Engineer: The target is coenzyme PQQ synthesis protein D (PqqD) from Bacillaceae: MSLKCECAKNINIVEIDNEWIIMDTENFTVTKVNAIGAYILEEVRGQRELEDIICNIADNYDVDLNTARSDVLIFLEELKGIGLIKNGRA

The starting binder is an antibody Fv: VH: EVQLQQSGAELVRAGSSVKMSCKASGYTSTSSRMNWVKQRPGQGLEWIGYIIPSNGETKYNEKFKGKTTLTVDKSSSTAYMQLRSLTSEDSAVYFCARREKSFWAPPTEYWGQGTTLTVSS VL: DISMTQGTSSLSARLGDRVTISCRASQDTNRWLNWYQQKPDGTVSLLIYYKSQLASGVPSRFSGSGSGTDYSLTISTLEQEDIATYFCQQTYNSTRTFGGGTKLEIK

Co-folded model of the target and the binder:
Amino acid sequence: MSLKCECAKNINIVEIDNEWIIMDTENFTVTKVNAIGAYILEEVRGQRELEDIICNIADNYDVDLNTARSDVLIFLEELKGIGLIKNGRA
Amino acid sequence: EVQLQQSGAELVRAGSSVKMSCKASGYTSTSSRMNWVKQRPGQGLEWIGYIIPSNGETKYNEKFKGKTTLTVDKSSSTAYMQLRSLTSEDSAVYFCARREKSFWAPPTEYWGQGTTLTVSS
Amino acid sequence: DISMTQGTSSLSARLGDRVTISCRASQDTNRWLNWYQQKPDGTVSLLIYYKSQLASGVPSRFSGSGSGTDYSLTISTLEQEDIATYFCQQTYNSTRTFGGGTKLEIK
Repeated sequence: MSLKCECAKNINIVEIDNEWIIMDTENFTVTKVNAIGAYILEEVRGQRELEDIICNIADNYDVDLNTARSDVLIFLEELKGIGLIKNGRA
Repeated sequence: EVQLQQSGAELVRAGSSVKMSCKASGYTSTSSRMNWVKQRPGQGLEWIGYIIPSNGETKYNEKFKGKTTLTVDKSSSTAYMQLRSLTSEDSAVYFCARREKSFWAPPTEYWGQGTTLTVSS
Repeated sequence: DISMTQGTSSLSARLGDRVTISCRASQDTNRWLNWYQQKPDGTVSLLIYYKSQLASGVPSRFSGSGSGTDYSLTISTLEQEDIATYFCQQTYNSTRTFGGGTKLEIK
């Protein structure tokens, strides 16, 4: 399966007081995430390959690769469910 | 509560090997890496490598390849570090450290109390 | 490997002072920059991760910042319990490296 994802358009990612806020200016929603969630979304917006994102998270958060993959994919499905990302074309 | 209990101080001869332990107690994720860190007297910290307790996978700082072997015993929740061909450069305090799963929350990082290794001529 | 330099090995400050400890990386760490505290008894704890995020249980008087390859740890109001050695650490590449440490003393 392709691991390509795209960030929805009109998304602003802002750090305020050590909190990360994702503003969707098309649907007028605000979503709070932690630093790693913001990192994932910024990397997806920058069109980074999903496997590279997963590897970096495993290395920097001291978890095995399979655990990192599972958690990242679950997070992306949650973001997809609220319209912040969508499946990209390969 | 997670605690990392390291084995006691070691005094060993140059040229020999030593194996020290780090036992985890309390509930922890089996996917979290166990890191090992060296600190020579009066000096900074140096990362040695890690081992993943659930599957035994390792990664080493290139400087410590050949010197160091990391292993785990999953049944006792104990990680081991073996140092071989000991020299005075190996005299140091050695720490194990483990981060509680922090993917979606601020991390908690646990450090053992350190094992002091003294290598004598 | 990314080398980490803490140019000040020792720093003296008074209780209540604002203290800034500096760290420089040989290249951009892409925010994967941590700060550790080692108390005089040898106890090590994580203070800051991902350049600016407070680790669990860390007092809000601690903060982290950075621009380019330059990073800072700031203690807004120095307290007695903050006597320690502070290390920066990068985890961006596979070989994690620490700075040389900055020993903070009360004067």

How does it sit?

Analyst: It has no reliably modelled pose. Every structure and binding outcome here is computed, not measured. H: and L: mark the binder's heavy and light chains, unprefixed residues belong to the target, and numbering runs sequentially along each chain. Each step is compared with the reference, the best design so far.

Engineer: Any binding penalty from L:Q53S?

Analyst: None; it's a predicted bonus, and becomes the reference. A pose emerges, with this CDR-L2 serine grazing E15, W20 and A35. Such faint contacts don't explain the gain, though a smaller side chain may ease the approach.

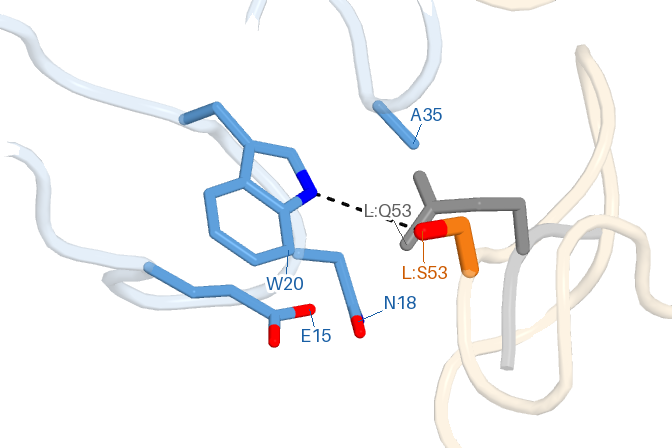
L:Q53S near E15, W20 and A35, with the old side chain gray, the new one orange and target residues blue. Dashes in these pictures mark polar contacts in a single prediction; the text follows the consensus of the predictions, so the two can differ.

Engineer: With L:Y49D/L:R96Y, would the binder hold on more firmly?

Analyst: No, about as firmly in the model, so neither is kept. Framework L:Y49 rests against A35 and I36, while aspartate only brushes I36 and Y61. In CDR-L3, tyrosine trades arginine's D62 salt bridge and D59 backbone hydrogen bond for a hydrogen bond to D62. New bonds from H:W104 to N34 and L:S52 to E15 may compensate.

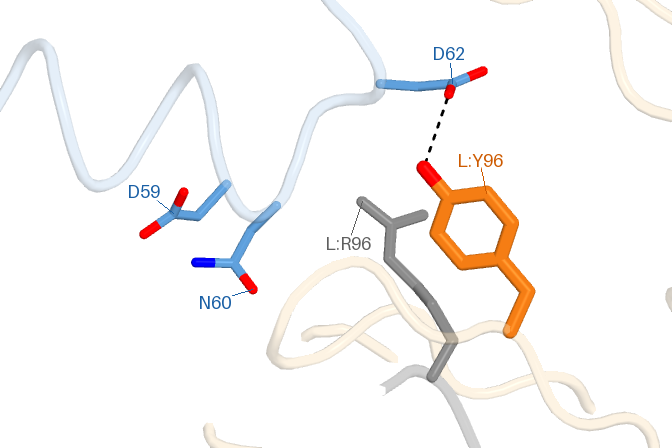
L:R96Y beside D59, N60 and D62.

Engineer: Does L:Y49N make it stick better?

Analyst: No, predicted binding worsens and the pose becomes uncertain. Losing the ring against A35 and I36 may matter, but aspartate was tolerated alongside L:R96Y, so tyrosine isn't always required.

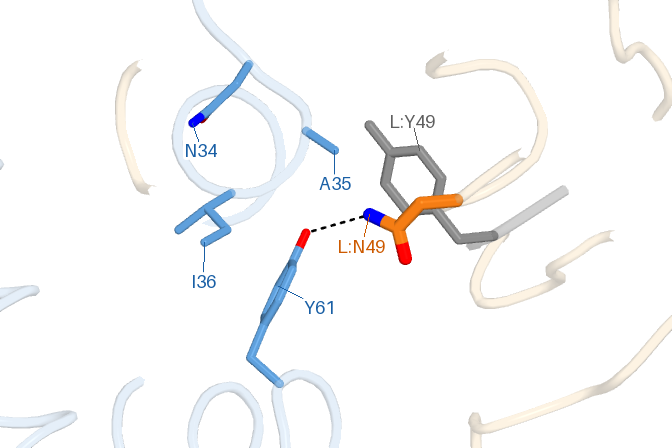
L:Y49N near N34, A35, I36 and Y61.

Engineer: H:P106V: keep or toss?

Analyst: Toss; computed binding worsens, with no dependable pose. The proline hardly touches N34, so I suspect its contribution is holding CDR-H3 in shape.

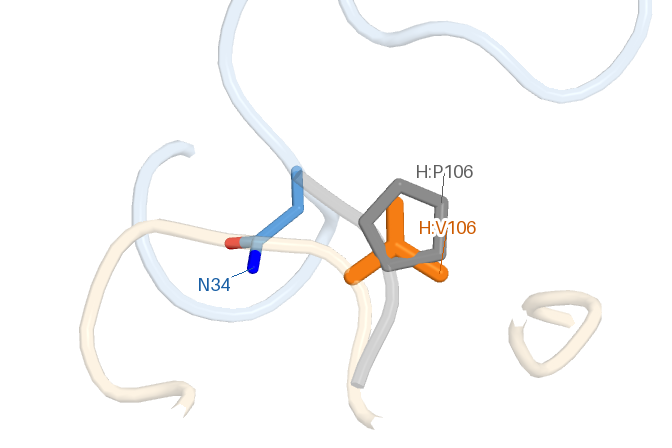
H:P106V near N34, overlaid on the earlier pose.

Engineer: Does H:F103Q carry a penalty?

Analyst: Yes, a predicted penalty, and the pose is no longer clear. This CDR-H3 phenylalanine pairs backbones with N34 and nestles among I36, I40, I57, Y61, D71, V72 and F75. Polar glutamine probably suits that largely hydrophobic pocket poorly.

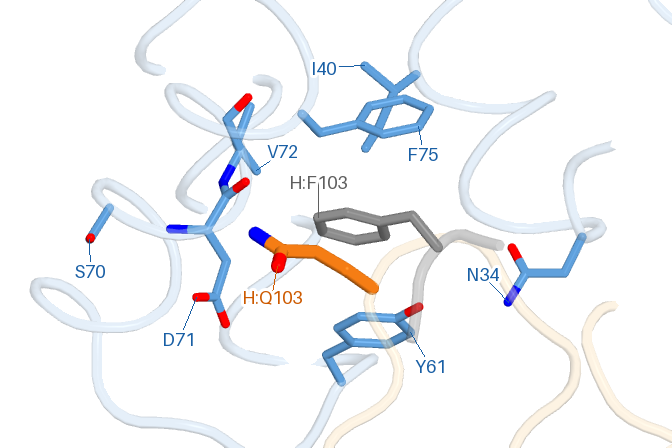
H:F103Q overlaid on the earlier pose, among N34, I40, Y61, V72 and F75.

Engineer: Would H:I52L give a firmer hold?

Analyst: No, the expected hold is similar, and the reference stays. Both CDR-H2 side chains lean on D64. The pose shifts, and changes elsewhere may cancel: H:W104 gains contacts with N34 and I36, and L:R31 a salt bridge with E15, while H:R33 loses D62 and V63, and H:R99 loses N60.

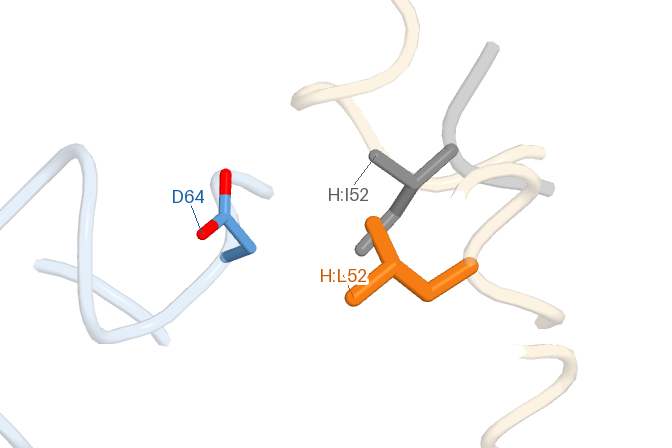
H:I52L beside D64.

Engineer: Is binding better with H:W104Y?

Analyst: Yes, predicted binding improves, making this the reference. Both CDR-H3 aromatics lie against V33, F75 and E78 and hydrogen-bond to E78, while H:R99 loses its bond to the N60 backbone. The smaller ring may fit more comfortably, but the contacts reveal no cause.

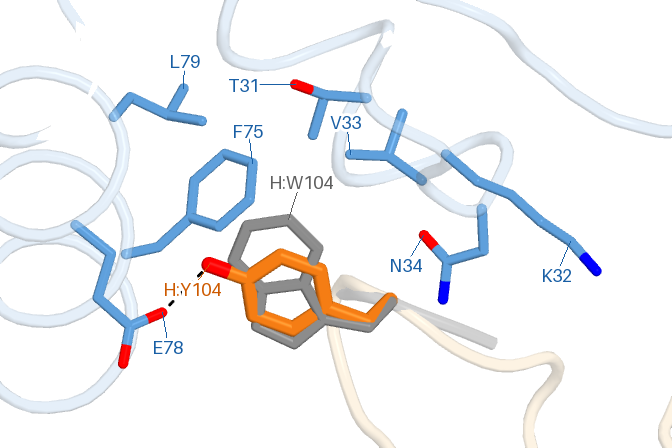
H:W104Y beside V33, F75 and E78.

Engineer: Keep or toss H:F103L?

Analyst: Toss; modelled binding is far worse, without a trustworthy pose. Leucine is hydrophobic, yet it fares poorly, as glutamine did. The pocket around I36, I40 and V72 seems to need phenylalanine's size and flat shape.

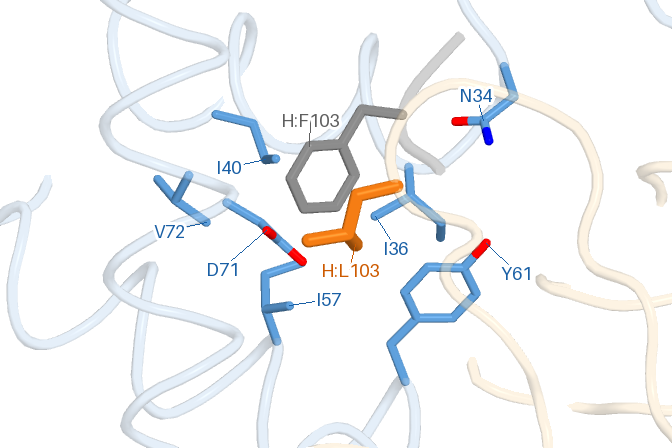
H:F103L overlaid on the earlier pose, among I36, I40, I57, Y61 and V72.

Engineer: Any cost to H:R33I/H:K101Y?

Analyst: None; it's a large predicted gain, and both enter the reference. In CDR-H1, isoleucine still packs against D62 and V63 but gives up arginine's salt bridges with D59 and D62 and its A58 backbone bond. In CDR-H3, tyrosine keeps lysine's contacts with Y61 and V63 and adds a hydrogen bond to D71.

H:Y104 now pairs backbones with N34, although a few packing contacts lapse, including L:Y50 with A35, and H:E109 comes near like-charged D62. Burying less charge around V63 may help, but this step can't divide the credit.

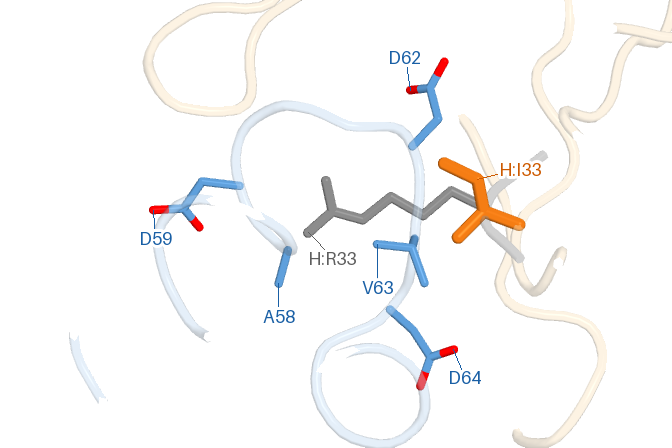
H:R33I beside A58, D59, D62 and V63.

Engineer: Would the grip be firmer with L:Y92Q?

Analyst: No, it's computed to be about the same, so the reference stands. Either CDR-L3 residue only skims N60, suggesting the ring contributes little. L:Y50 regains A35 without evident benefit.

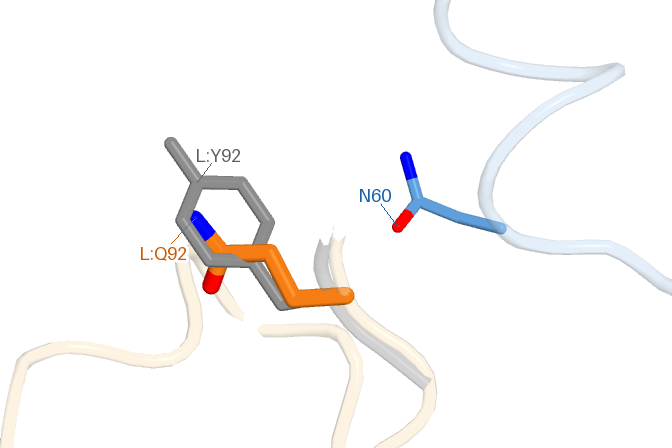
L:Y92Q near N60.

Engineer: Does H:S31G improve binding?

Analyst: No, predicted binding stays roughly level, and it isn't adopted. The CDR-H1 serine has no lasting target contact, whereas glycine makes a backbone hydrogen bond with the D64 backbone. Added flexibility may offset that bond.

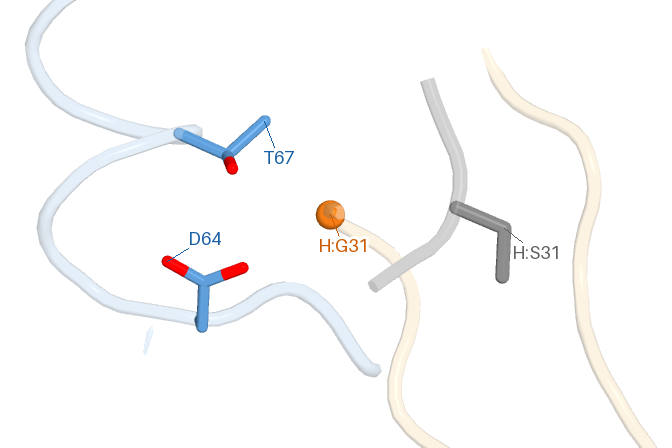
H:S31G near D64 and T67, with the old binder overlaid on the new pose.

Engineer: And H:S32Q, keep or toss?

Analyst: Either; modelled binding is essentially unaffected, so serine stays. It packs against D64 and hydrogen-bonds to its side chain and backbone. Glutamine holds no stable contact, so those CDR-H1 bonds appear dispensable here.

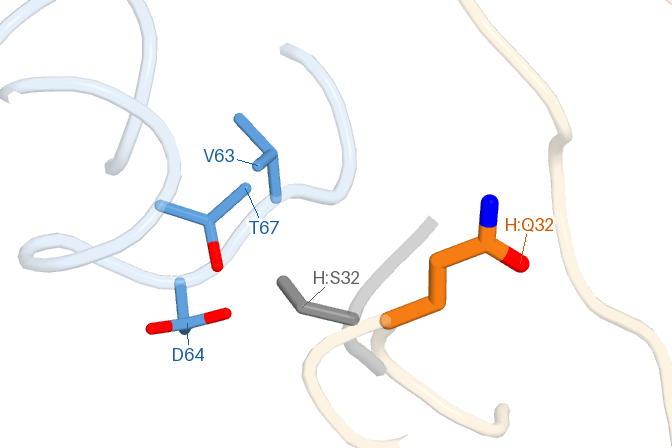
H:S32Q near V63, D64 and T67.

Engineer: Is there a penalty for H:R99S?

Analyst: Yes, a large predicted one, and the pose becomes unreliable. This CDR-H3 arginine lies against Y61. Serine probably can't reach that ring, and it also removes positive charge near an acidic loop, though one replacement can't separate these effects.

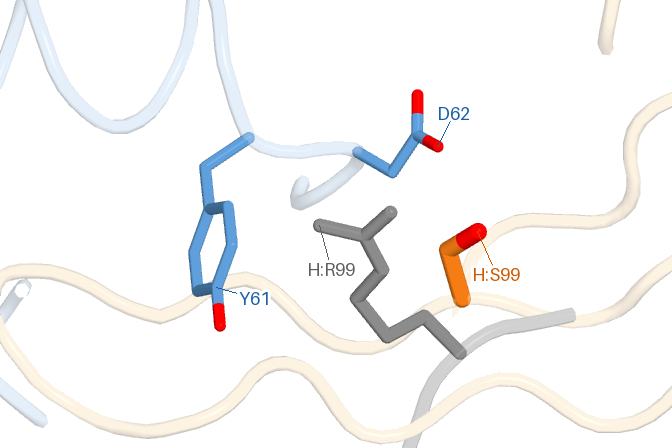
H:R99S near Y61 and D62, overlaid on the earlier pose.

Engineer: Would H:T30D/H:Y101F hold the target more firmly?

Analyst: No, about as firmly by prediction, so neither carries forward. In CDR-H1, threonine grazes T67 and D71, and aspartate only T67. Phenylalanine loses the D71 hydrogen bond but packs against Y61, V63, T67 and D71, and L:Y50 recovers A35. The ring seems more important than its hydroxyl, with the caveat that two residues changed.

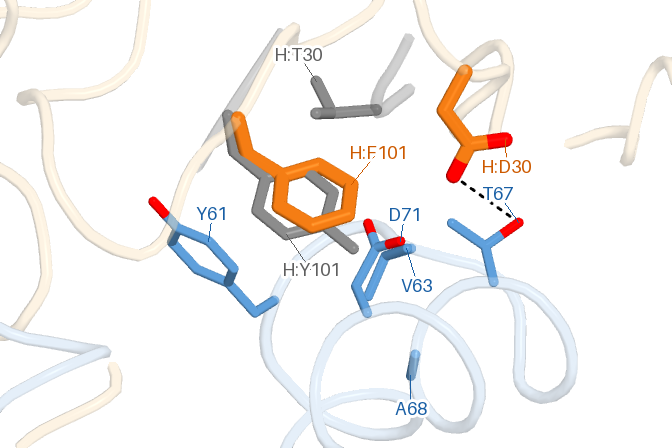
H:T30D/H:Y101F near Y61, V63, T67 and D71.

Engineer: Does H:S32Q/H:I33R make it stick better?

Analyst: No, computed binding is far worse. Glutamine leaves D64 and just brushes D62. Arginine forms salt bridges with D59 and D62 and backbone bonds with A58, D59 and D62, but lacks isoleucine's V63 contact. The pose shifts: despite some new contacts, H:S102 and H:F103 lose their N34 bonds, and H:I52 leaves D64.

Since H:S32Q alone was neutral, arginine is the likelier cause, at least in this pairing. Its salt bridges may come at the expense of seating CDR-H3.

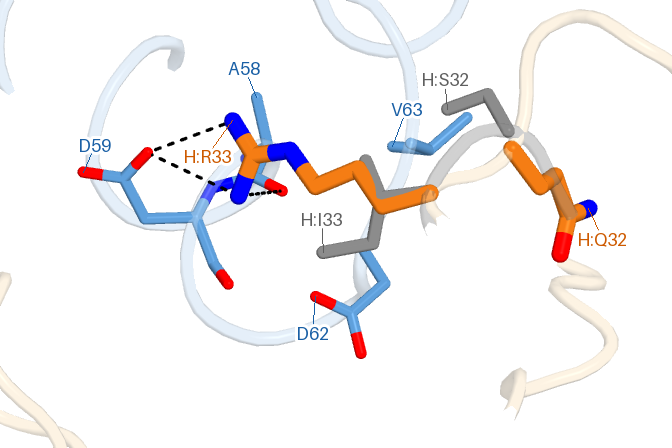
H:S32Q/H:I33R near A58, D59, D62 and V63, with the old binder overlaid on the new pose.

Engineer: H:A105T: keep or toss?

Analyst: Either; expected binding hardly moves, and alanine stays. Both CDR-H3 residues bond to N34 through their backbone, which probably explains why the side chain matters little.

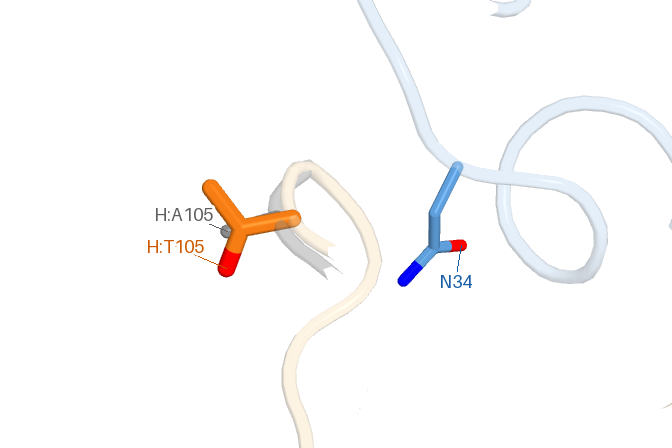
H:A105T beside N34.

Engineer: Any penalty from L:L54Y/L:N93S?

Analyst: None predicted, and no bonus either, so the reference is unchanged. In CDR-L2, tyrosine rests on N18 as leucine does. In CDR-L3, serine loses asparagine's backbone bond to N60, while L:Y50 picks up A35. Both positions look tolerant, unless their effects cancel.

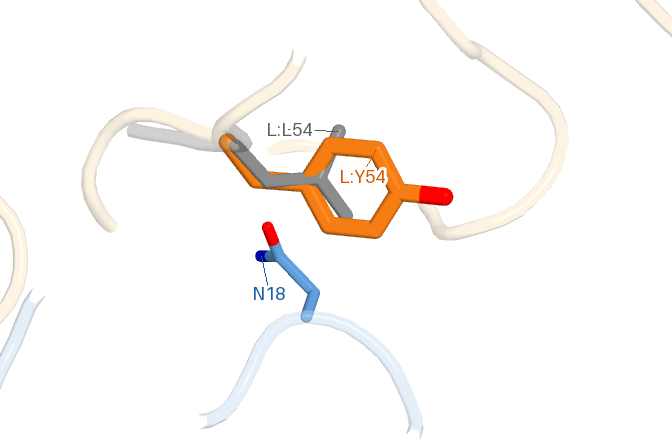
L:L54Y beside N18.

Engineer: Which design comes out best overall?

Analyst: The one carrying L:Q53S and H:R33I/H:K101Y/H:W104Y, with a confidently modelled interface and far better predicted binding than the start: VH: EVQLQQSGAELVRAGSSVKMSCKASGYTSTSSIMNWVKQRPGQGLEWIGYIIPSNGETKYNEKFKGKTTLTVDKSSSTAYMQLRSLTSEDSAVYFCARREYSFYAPPTEYWGQGTTLTVSS VL: DISMTQGTSSLSARLGDRVTISCRASQDTNRWLNWYQQKPDGTVSLLIYYKSSLASGVPSRFSGSGSGTDYSLTISTLEQEDIATYFCQQTYNSTRTFGGGTKLEIK

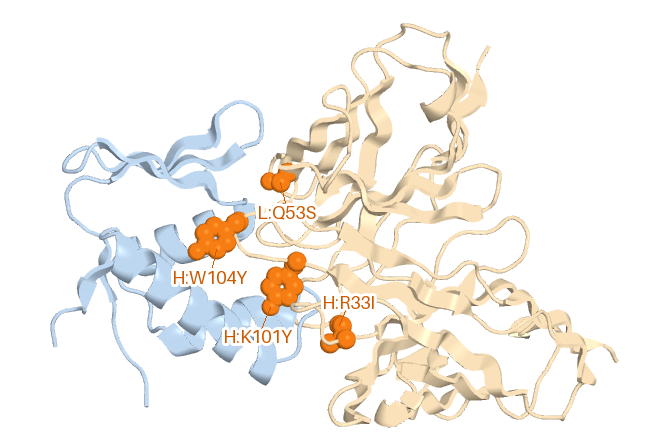
The final complex, with the target pale blue, the binder pale orange and side chains that differ from the start as orange spheres.

Engineer: So what does this target want from a binder?

Analyst: The predictions favor an interface centered on CDR-H3. H:F103 fills the hydrophobic pocket of I36, I40, I57, V72 and F75, while the backbone from H:S102 to H:A105 bonds with N34. Tyrosine is preferred to tryptophan at H:104, against V33, F75 and E78. The Y61 to V63 stretch suits an aromatic at H:101, a long arginine at H:99 and nonpolar isoleucine at H:33.

On the light chain, they favor small serine at L:53, with L:W32, L:Y49 and L:Y50 packing around I36, and L:R96 pairing with D62.

They argue against shrinking H:F103 or H:R99, swapping H:P106 for valine, or placing asparagine at L:49. Arginine at H:33 also looks best avoided: even beside an acidic loop, extra salt bridges seem to count for less than snug packing and the backbone bonds to N34.